A nanobody against a Eubacterium phage protein

The binder covered a largely helical surface of a phage protein from Eubacterium. One helical stretch offered acidic side chains among small and hydrophobic ones, and a neighbouring helix end and loop completed the patch. The target sequence, which may be a single domain of the protein, was: MNIEVKIVEYLNKNGFKAYANVPSDRPNSFVTVERTGGSNDSVVIDRPTVAIQAWADKRLSASELAYSIRDALIGMVSEVNICKVSINSIYNYPDPESGSNRYQLVVDFVTT

The starting binder, a nanobody (VHH) of 112 residues, was: EVQLVESGGGLVQAGGSLRLSCVASGIIPSDNALAWYRQPPGNERDWVATIYLTLTLYADSVKGRFTVSRDNAKNTLYLQMNSLEPEDTATYYCWDFRLGIWGQGTLVTVSS

Structure prediction before any mutation:
């Protein structure tokens, strides 16, 4: 499966404005999703590592958004072909170029 | 085992107001993301609102009319619904993202 598409669809169904790319018309708060790596154990099992970024107009708002996303992602184990969701880390990840407030989640999945 | 119980639904005329309650039967951490969803007759369950600490998120269709709030001392999630429209007719469910549990639902019917 394309894990990026699955996460974007899931998050949008659950009240987050999620995108695979930073949108040109940015909401005040939004979420971006990017697969950054992972290993393939077999032709049927994938272990993607995904970066999920919570963008907001204030640092604490980005933090609260990130933790609400964490809770939503834990619920993804109920989705078809999602076997495991592991929250690896959550940390402040500001964008110094734009000045945008941003938190990052690194999430490890097991998918079929 | 934690259970969620919704109440406060009923029949109301368009333009009216209702307040829904969702009471947890066990301890829910005060920093769990909690949400309201609704299922219109014959349709899929749609997200309505989320609360996490100070963060509140609303579906565009309810923004400005509905307010989600939480009373941790009473272990209760609320949804204040104002300016109700017939399109708001649905069974309303509360949801805890971390525990992955639903309530039984409470029916809201808005007559024209």
């Amino acid at each position: 499966m394309n894990i990026e598409v699955k996460i974007v669809e899931y998050l949008n169904k659950n009240g987050f404005k999620a995108y695979a790319n930073v949108p040109s018309d940015r909401p005040n708060s939004f979420v971006t999703v990017e697969r950054t790596g992972g290993s393939n154990d077999s032709v049927v099992i994938d272990r993607p590592t995904v970066a999920i970024q919570a963008w907001a107009d204030k640092r604490l708002s980005a933090s609260e958004l990130a933790y609400s996303i964490r809770d939503a992602l834990i619920g993804m184990v109920s989705e078809v072909n999602i076997c495991k969701v592991s929250i690896n880390s959550i940390y402040n990840y500001p964008d110094p170029e734009s000045g945008s407030n941003r938190y990052q989640l690194v999430v490890d999945f097991v998918t079929t | 085992e934690v259970q969620l119980v919704e109440s406060g639904g009923g029949l109301v005329q368009a333009g009216g107001s209702l307040r829904l309650s969702c009471v947890a039967s066990g301890i829910i951490p005060s920093d769990n993301a909690l949400a309201w969803y609704r299922q219109p007759p014959g349709n899929e369950r749609d997200w309505v609102a989320t609360i996490y600490l100070t963060l509140t998120l609303y579906a565009d269709s309810v923004k400005g009319r509905f307010t989600v709030s939480r009373d941790n001392a009473k272990n209760t999630l609320y949804l204040q619904m104002n300016s109700l429209e017939p399109e708001d007719t649905a069974t309303y469910y509360c949801w805890d993202f971390r525990l992955g549990i639903w309530g039984q639902g409470t029916l809201v019917t808005v007559s024209s």

Positions were numbered sequentially along each chain, without an antibody numbering scheme. All structures and binding outcomes here were predicted by computer, and none was measured. Each variant was made from, and compared with, the best design up to that point, called the parent.

In the starting model, the binder's CDR2 residues Y52, T54 and L55 gathered around target E64, with Y52 also lying against target Y67 and S68, and L55 against target L65. Further along the helix, target D71 was met by A33 of CDR1 and by F97 and R98 of CDR3. On the other side of the patch, the binder's framework residue Y37 hydrogen bonded to target N14, its W47 rested on target N14 and G15, and its L57 lay against target F16.

The first variant swapped T to G at position 54, in CDR2, and gave a large predicted loss. The threonine had formed side-chain and backbone hydrogen bonds with target E64, whereas the glycine variant could not be placed reliably on the target. Glycine has no hydroxyl to offer a carboxylate and also makes a loop more flexible, so either effect may have contributed.

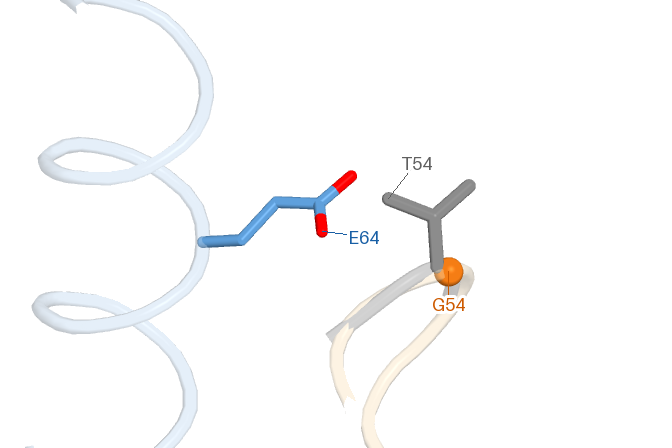
T to G at position 54 beside target E64, overlaid on the parent's pose, with the old side chain in gray, the new residue in orange and the target in blue. In every panel, a dashed line is a polar contact in that particular model; a bond that most other predictions lack is treated as absent in the text.

Swapping R to S at position 98, in CDR3, was predicted to be severely damaging. The arginine had rested against target D71 and formed a salt bridge with it, despite lying near the like charge of target R70. With serine, the binding mode became uncertain. A short, neutral side chain presumably could replace neither the reach nor the charge.

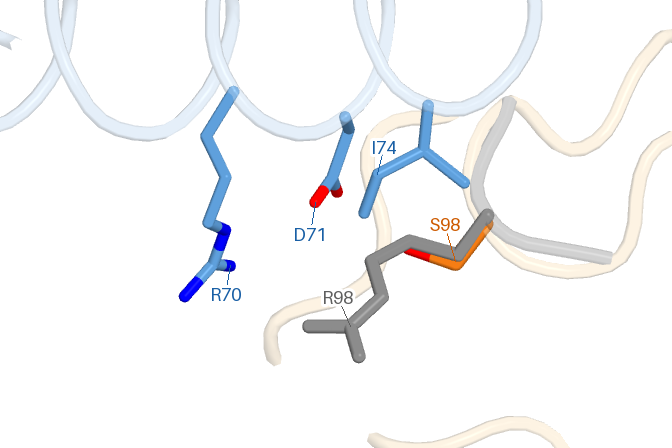
R to S at position 98, overlaid on the parent's pose, with target R70, D71 and I74.

A variant with L to G at position 53, in CDR2, scored below the parent. Both residues only grazed target E64, but the backbone hydrogen bond from binder L55 to E64 disappeared. This suggested that position 53 mattered through the shape of the loop, which glycine may have loosened.

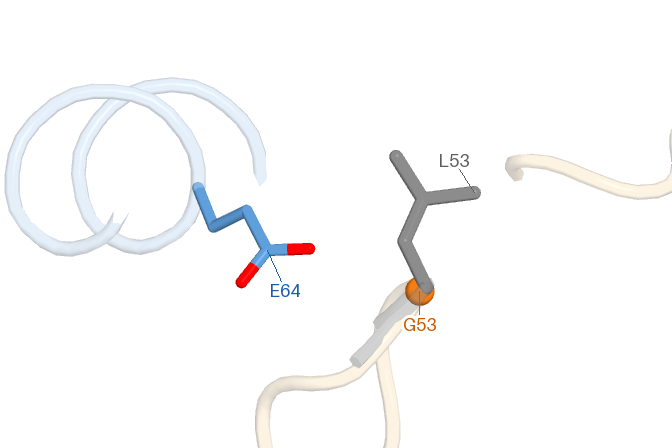
L to G at position 53, shown with target E64.

The swap of L to M at position 55 brought a predicted loss. Methionine kept the backbone hydrogen bond to target E64 and lay against target E64 and L65 just as leucine had, so the contacts did not explain the result. The branched, less flexible leucine may simply have fitted better.

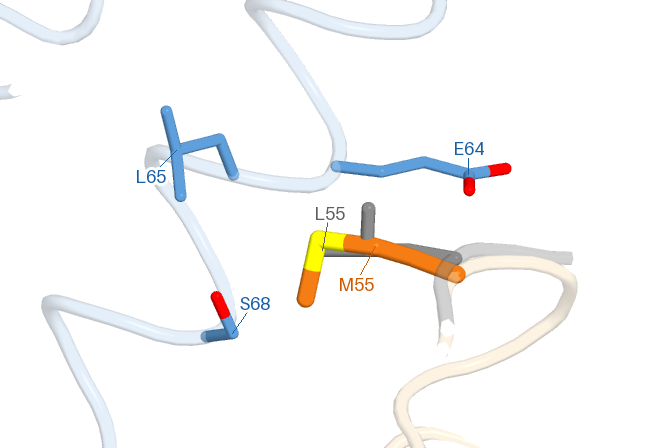
L to M at position 55, shown with target E64, L65 and S68.

With F to R at position 97, in CDR3, the design scored far below the parent. The phenylalanine had bridged the two parts of the patch, touching target N14 on one side and target D71 and A72 on the other. No dependable complex emerged for the arginine variant. Although an acid lay nearby, the site probably needed a flat, nonpolar ring more than another positive charge.

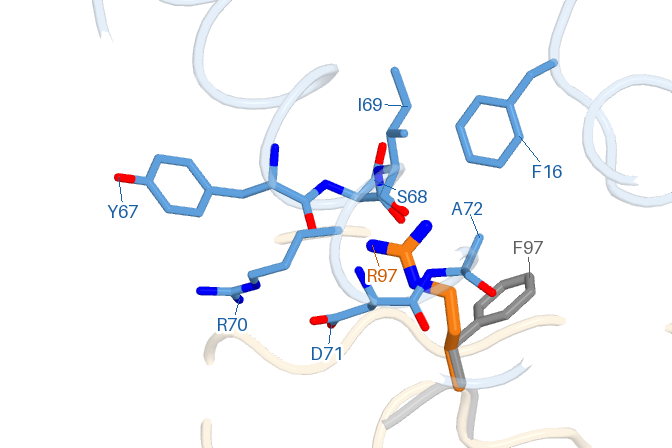
F to R at position 97, overlaid on the parent's pose, with target residues including F16, S68, D71 and A72.

The next variant combined Y to R at position 52 with R to F at position 98, for a large predicted loss. The tyrosine had covered target E64, Y67 and S68, and the arginine had paired with target D71. Exchanging the places of an aromatic ring and a positive charge preserved the net charge but left the binder without a well-defined position. The damage could not be divided between the two swaps.

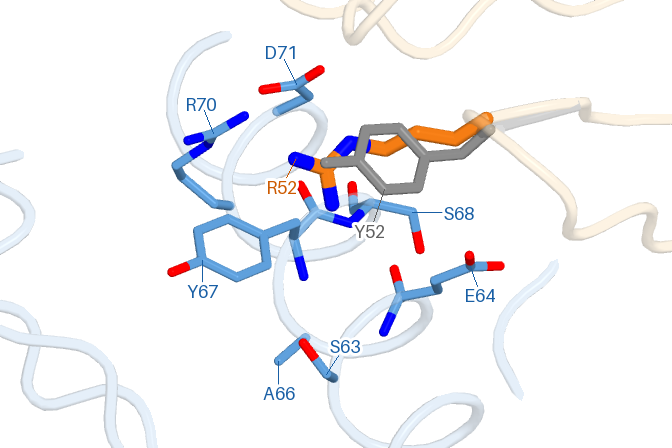
Y to R at position 52, overlaid on the parent's pose, with target residues including E64, Y67, S68 and D71.

Changing R to N at position 98 was predicted to be strongly damaging, and the model could not settle on a binding mode. Asparagine can donate hydrogen bonds, but it is shorter than arginine and uncharged. As with serine, polarity alone seemed a poor substitute for the salt bridge to target D71.

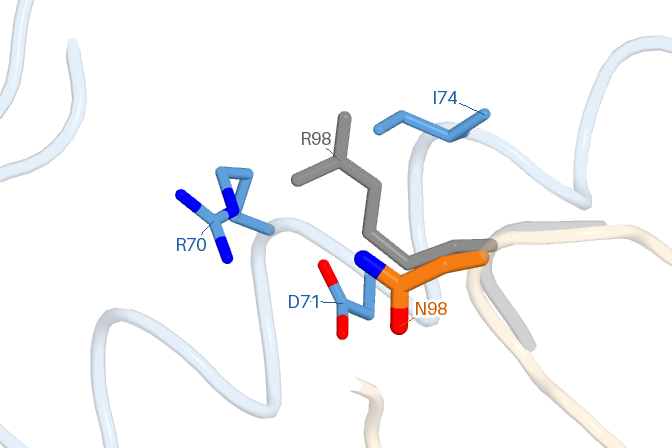
R to N at position 98, overlaid on the parent's pose, with target R70, D71 and I74.

A variant pairing L to F at position 55 with F to Y at position 97 scored far below the parent. The leucine had sat against target E64 and L65, and the phenylalanine against target N14, D71 and A72. The new contacts could not be read, because the placement was unreliable. Both swaps added bulk at contact points, and this variant could not show which mattered more.

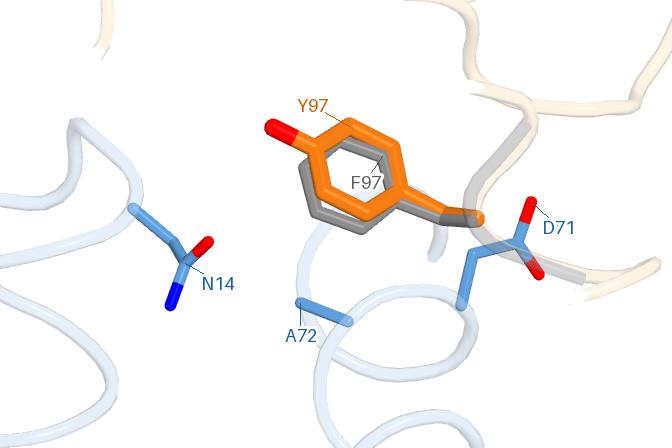
F to Y at position 97, overlaid on the parent's pose, with target N14, D71 and A72.

Swapping A to S at position 33, in CDR1, together with L to F at position 53 gave a predicted gain. Serine kept the backbone hydrogen bond and close contact that alanine had with target D71 and added a side-chain hydrogen bond to it, while giving up contact with target S68. Phenylalanine at 53, like leucine, only skimmed target E64, and binder F97 lost its contact with target N14. The new hydrogen bond was a plausible cause, but this variant alone could not separate the swaps. Both were carried forward in the new parent.

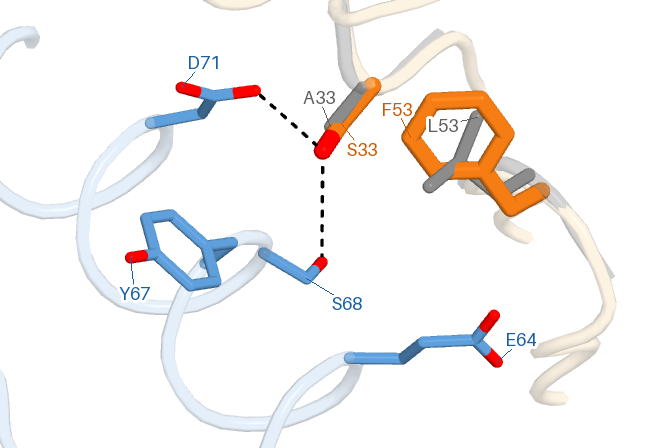
A to S at position 33 and L to F at position 53, shown with target E64, Y67, S68 and D71.

On this parent, S to Y at position 33 produced a large predicted loss. The serine had been tucked against target D71, bonding through both backbone and side chain, and the tyrosine variant had no trustworthy placement. Tyrosine also carries a hydroxyl, but on the end of a ring that was probably too large for a spot so close to the helix.

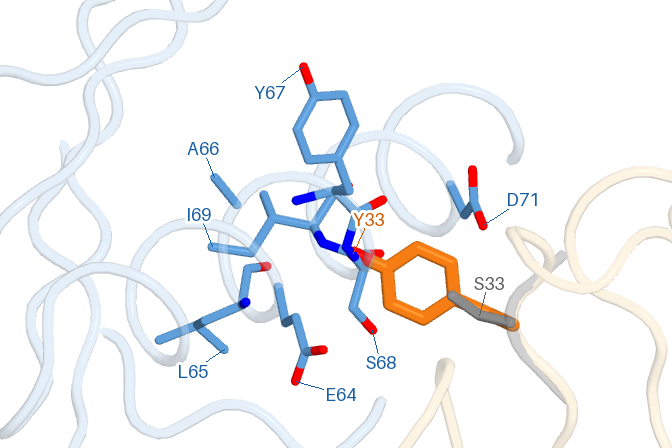
S to Y at position 33, overlaid on the parent's pose, with target residues including Y67, S68 and D71.

The swap of S to D at position 33 was predicted to be highly damaging, and it too left the complex poorly defined. Aspartate is fairly small, but it replaced a hydrogen bond donor with a negative charge beside target D71. Repulsion between the two carboxylates was the likely reason.

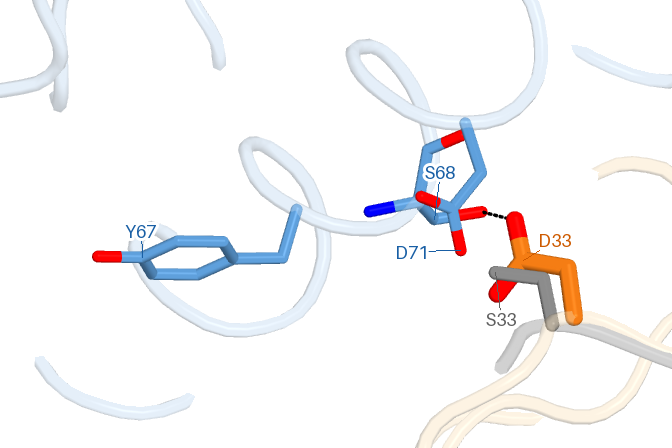
S to D at position 33, shown with target Y67, S68 and D71.

A variant with T to H at position 54 scored above the parent. Histidine hydrogen bonded to target E64, as threonine had, so the type of contact did not account for the gain. Its ring may have offered the carboxylate a better-placed donor or more surface. Taken with the glycine result, this suggested that the position favored a side chain able to bond to E64. H54 was kept, and the variant became the parent.

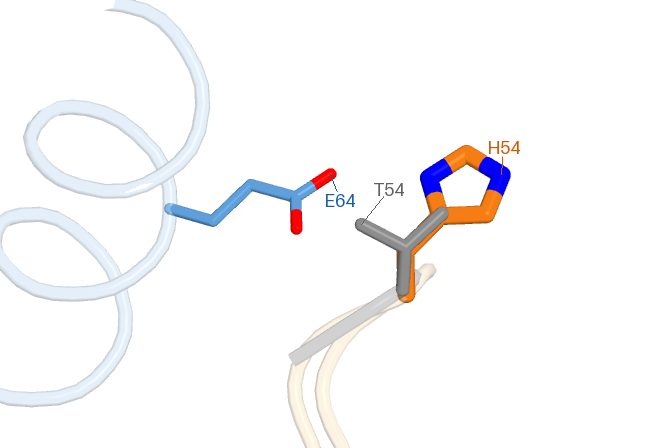
T to H at position 54, shown with target E64.

Combining S to A at position 33 with F to Y at position 97 led to a large predicted loss. Alanine retained the backbone hydrogen bond and contact with target D71 but lacked the side-chain bond. Tyrosine stayed against target D71 and A72 and gained a hydrogen bond to target N14. The new bond evidently did not make up for what the pair of swaps cost.

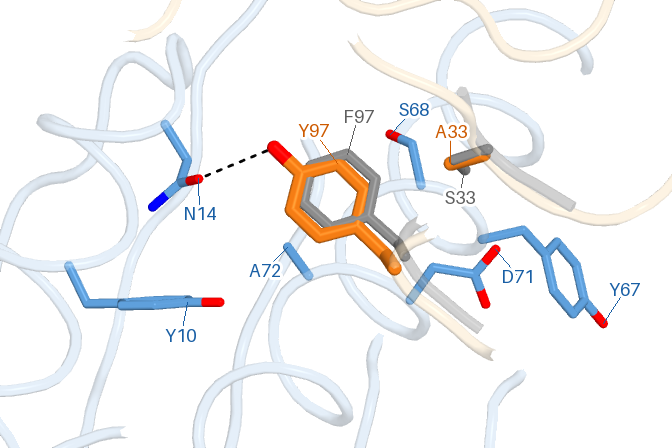
S to A at position 33 and F to Y at position 97, shown with target residues including N14, S68, D71 and A72.

With R to L at position 98, the variant scored far below the parent. In this parent the arginine lay against target D71 and I74 and formed the salt bridge with D71. Leucine made only glancing contact with either, and the backbone hydrogen bond between binder D31 and target R70 was also lost. Neutral replacements, polar or hydrophobic, had all fared badly, which suggested that the long, charged side chain was worth more than any repulsion from target R70.

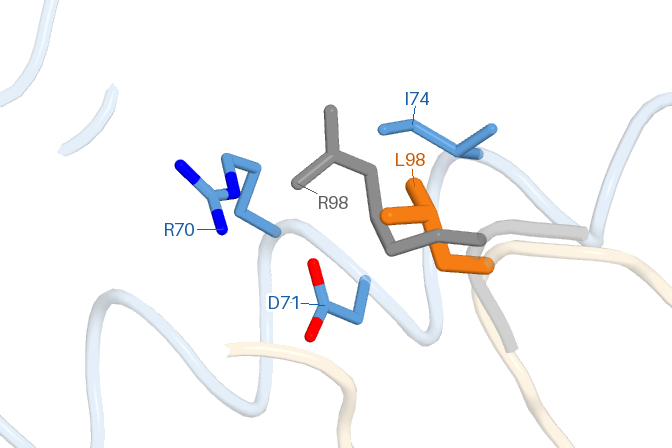
R to L at position 98, shown with target R70, D71 and I74.

Made alone, S to A at position 33 was predicted to be damaging. Alanine regained contact with target S68 and kept the backbone hydrogen bond to target D71, but could not supply the side-chain bond. Because F53 stayed in place, this variant isolated a benefit of the serine, most likely from its hydroxyl. Whether F53 added anything over leucine remained unknown.

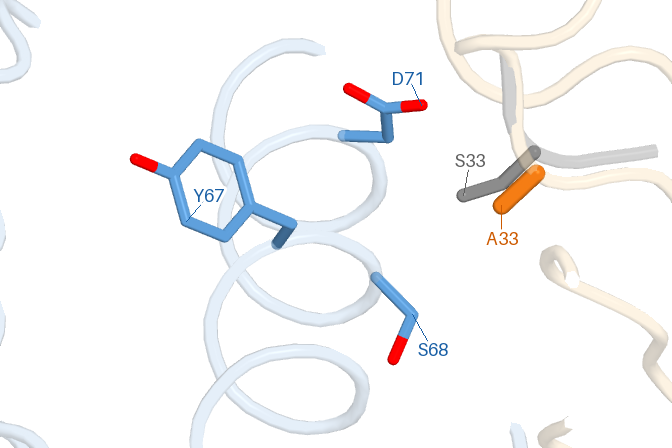
S to A at position 33, shown with target Y67, S68 and D71.

The single swap of F to Y at position 97 gave a predicted loss. Both rings lay against target D71 and A72, and this time tyrosine made no hydrogen bond to target N14. The contacts gave no clear cause, though a hydroxyl may have been costly to accommodate here. Neither this swap nor the alanine at 33 was as damaging alone as the two had been together.

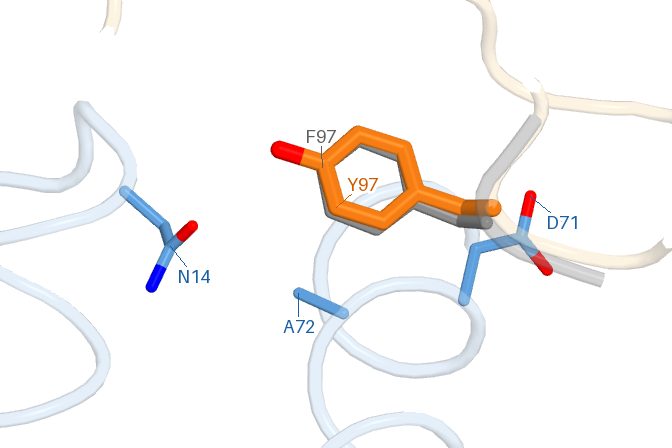
F to Y at position 97, shown with target N14, D71 and A72.

Swapping L to Y at position 55 was predicted to be severely damaging. The leucine had nestled against target E64 and L65 with its backbone bonded to E64, while the tyrosine variant found no convincing position. Alongside the methionine result and the paired variant containing phenylalanine, this pointed to a preference for a compact, branched hydrophobic residue.

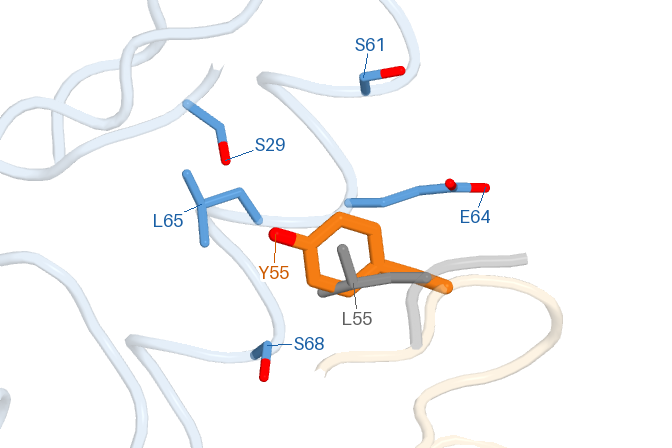
L to Y at position 55, overlaid on the parent's pose, with target residues including E64, L65 and S68.

The swap of N to R at position 32, in CDR1, was predicted to be advantageous. Arginine, like asparagine, only brushed target D71. Elsewhere, binder F97 regained contact with target N14, and binder R98 lay less closely against D71 while keeping its salt bridge. The direct contacts did not explain the gain, which may have come from added positive charge near an acidic surface or from a small shift in the loops. R32 was carried forward.

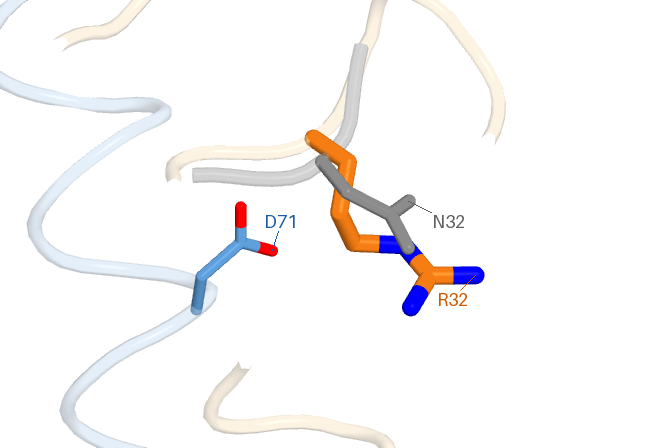
N to R at position 32, shown with target D71.

That variant was the best design overall. It carried R32, S33, F53 and H54, had a confidently modelled interface, and scored far above the start in predicted binding. Its sequence was: EVQLVESGGGLVQAGGSLRLSCVASGIIPSDRSLAWYRQPPGNERDWVATIYFHLTLYADSVKGRFTVSRDNAKNTLYLQMNSLEPEDTATYYCWDFRLGIWGQGTLVTVSS

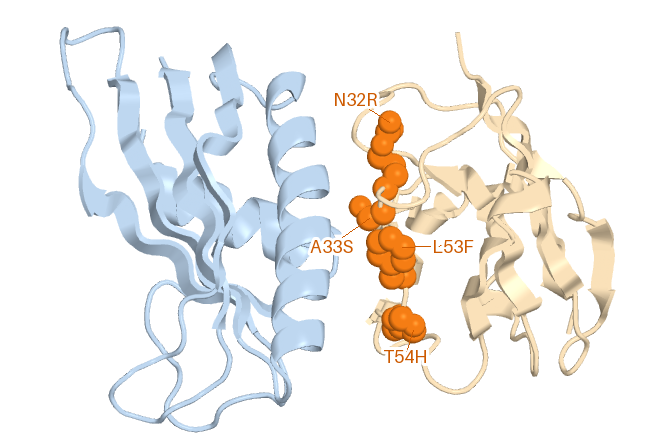
The whole final complex, with the target in pale blue, the binder in pale orange and the side chains that differ from the start as orange spheres.

The predictions favored a binder built around two target acids, D71 and E64. At D71, they favored a small hydrogen bond donor at binder position 33, arginine at 98 for the salt bridge, and phenylalanine at 97 spanning across to target A72 and N14. Arginine also outperformed asparagine nearby at 32. At E64, they favored histidine at binder position 54, leucine at 55 against target L65, and a residue larger than glycine at 53.

The final model also had binder D31 in a salt bridge with target R70, Y52 against target E64 and Y67, and Y37, W47 and L57 covering target N14, G15 and F16. None of these binder residues was swapped on its own, so their preferences remained open. The changes to avoid, by prediction, were bulk or negative charge at 33, glycine at 53 or 54, methionine or an aromatic ring at 55, a hydroxyl or positive charge at 97, and a neutral side chain at 98.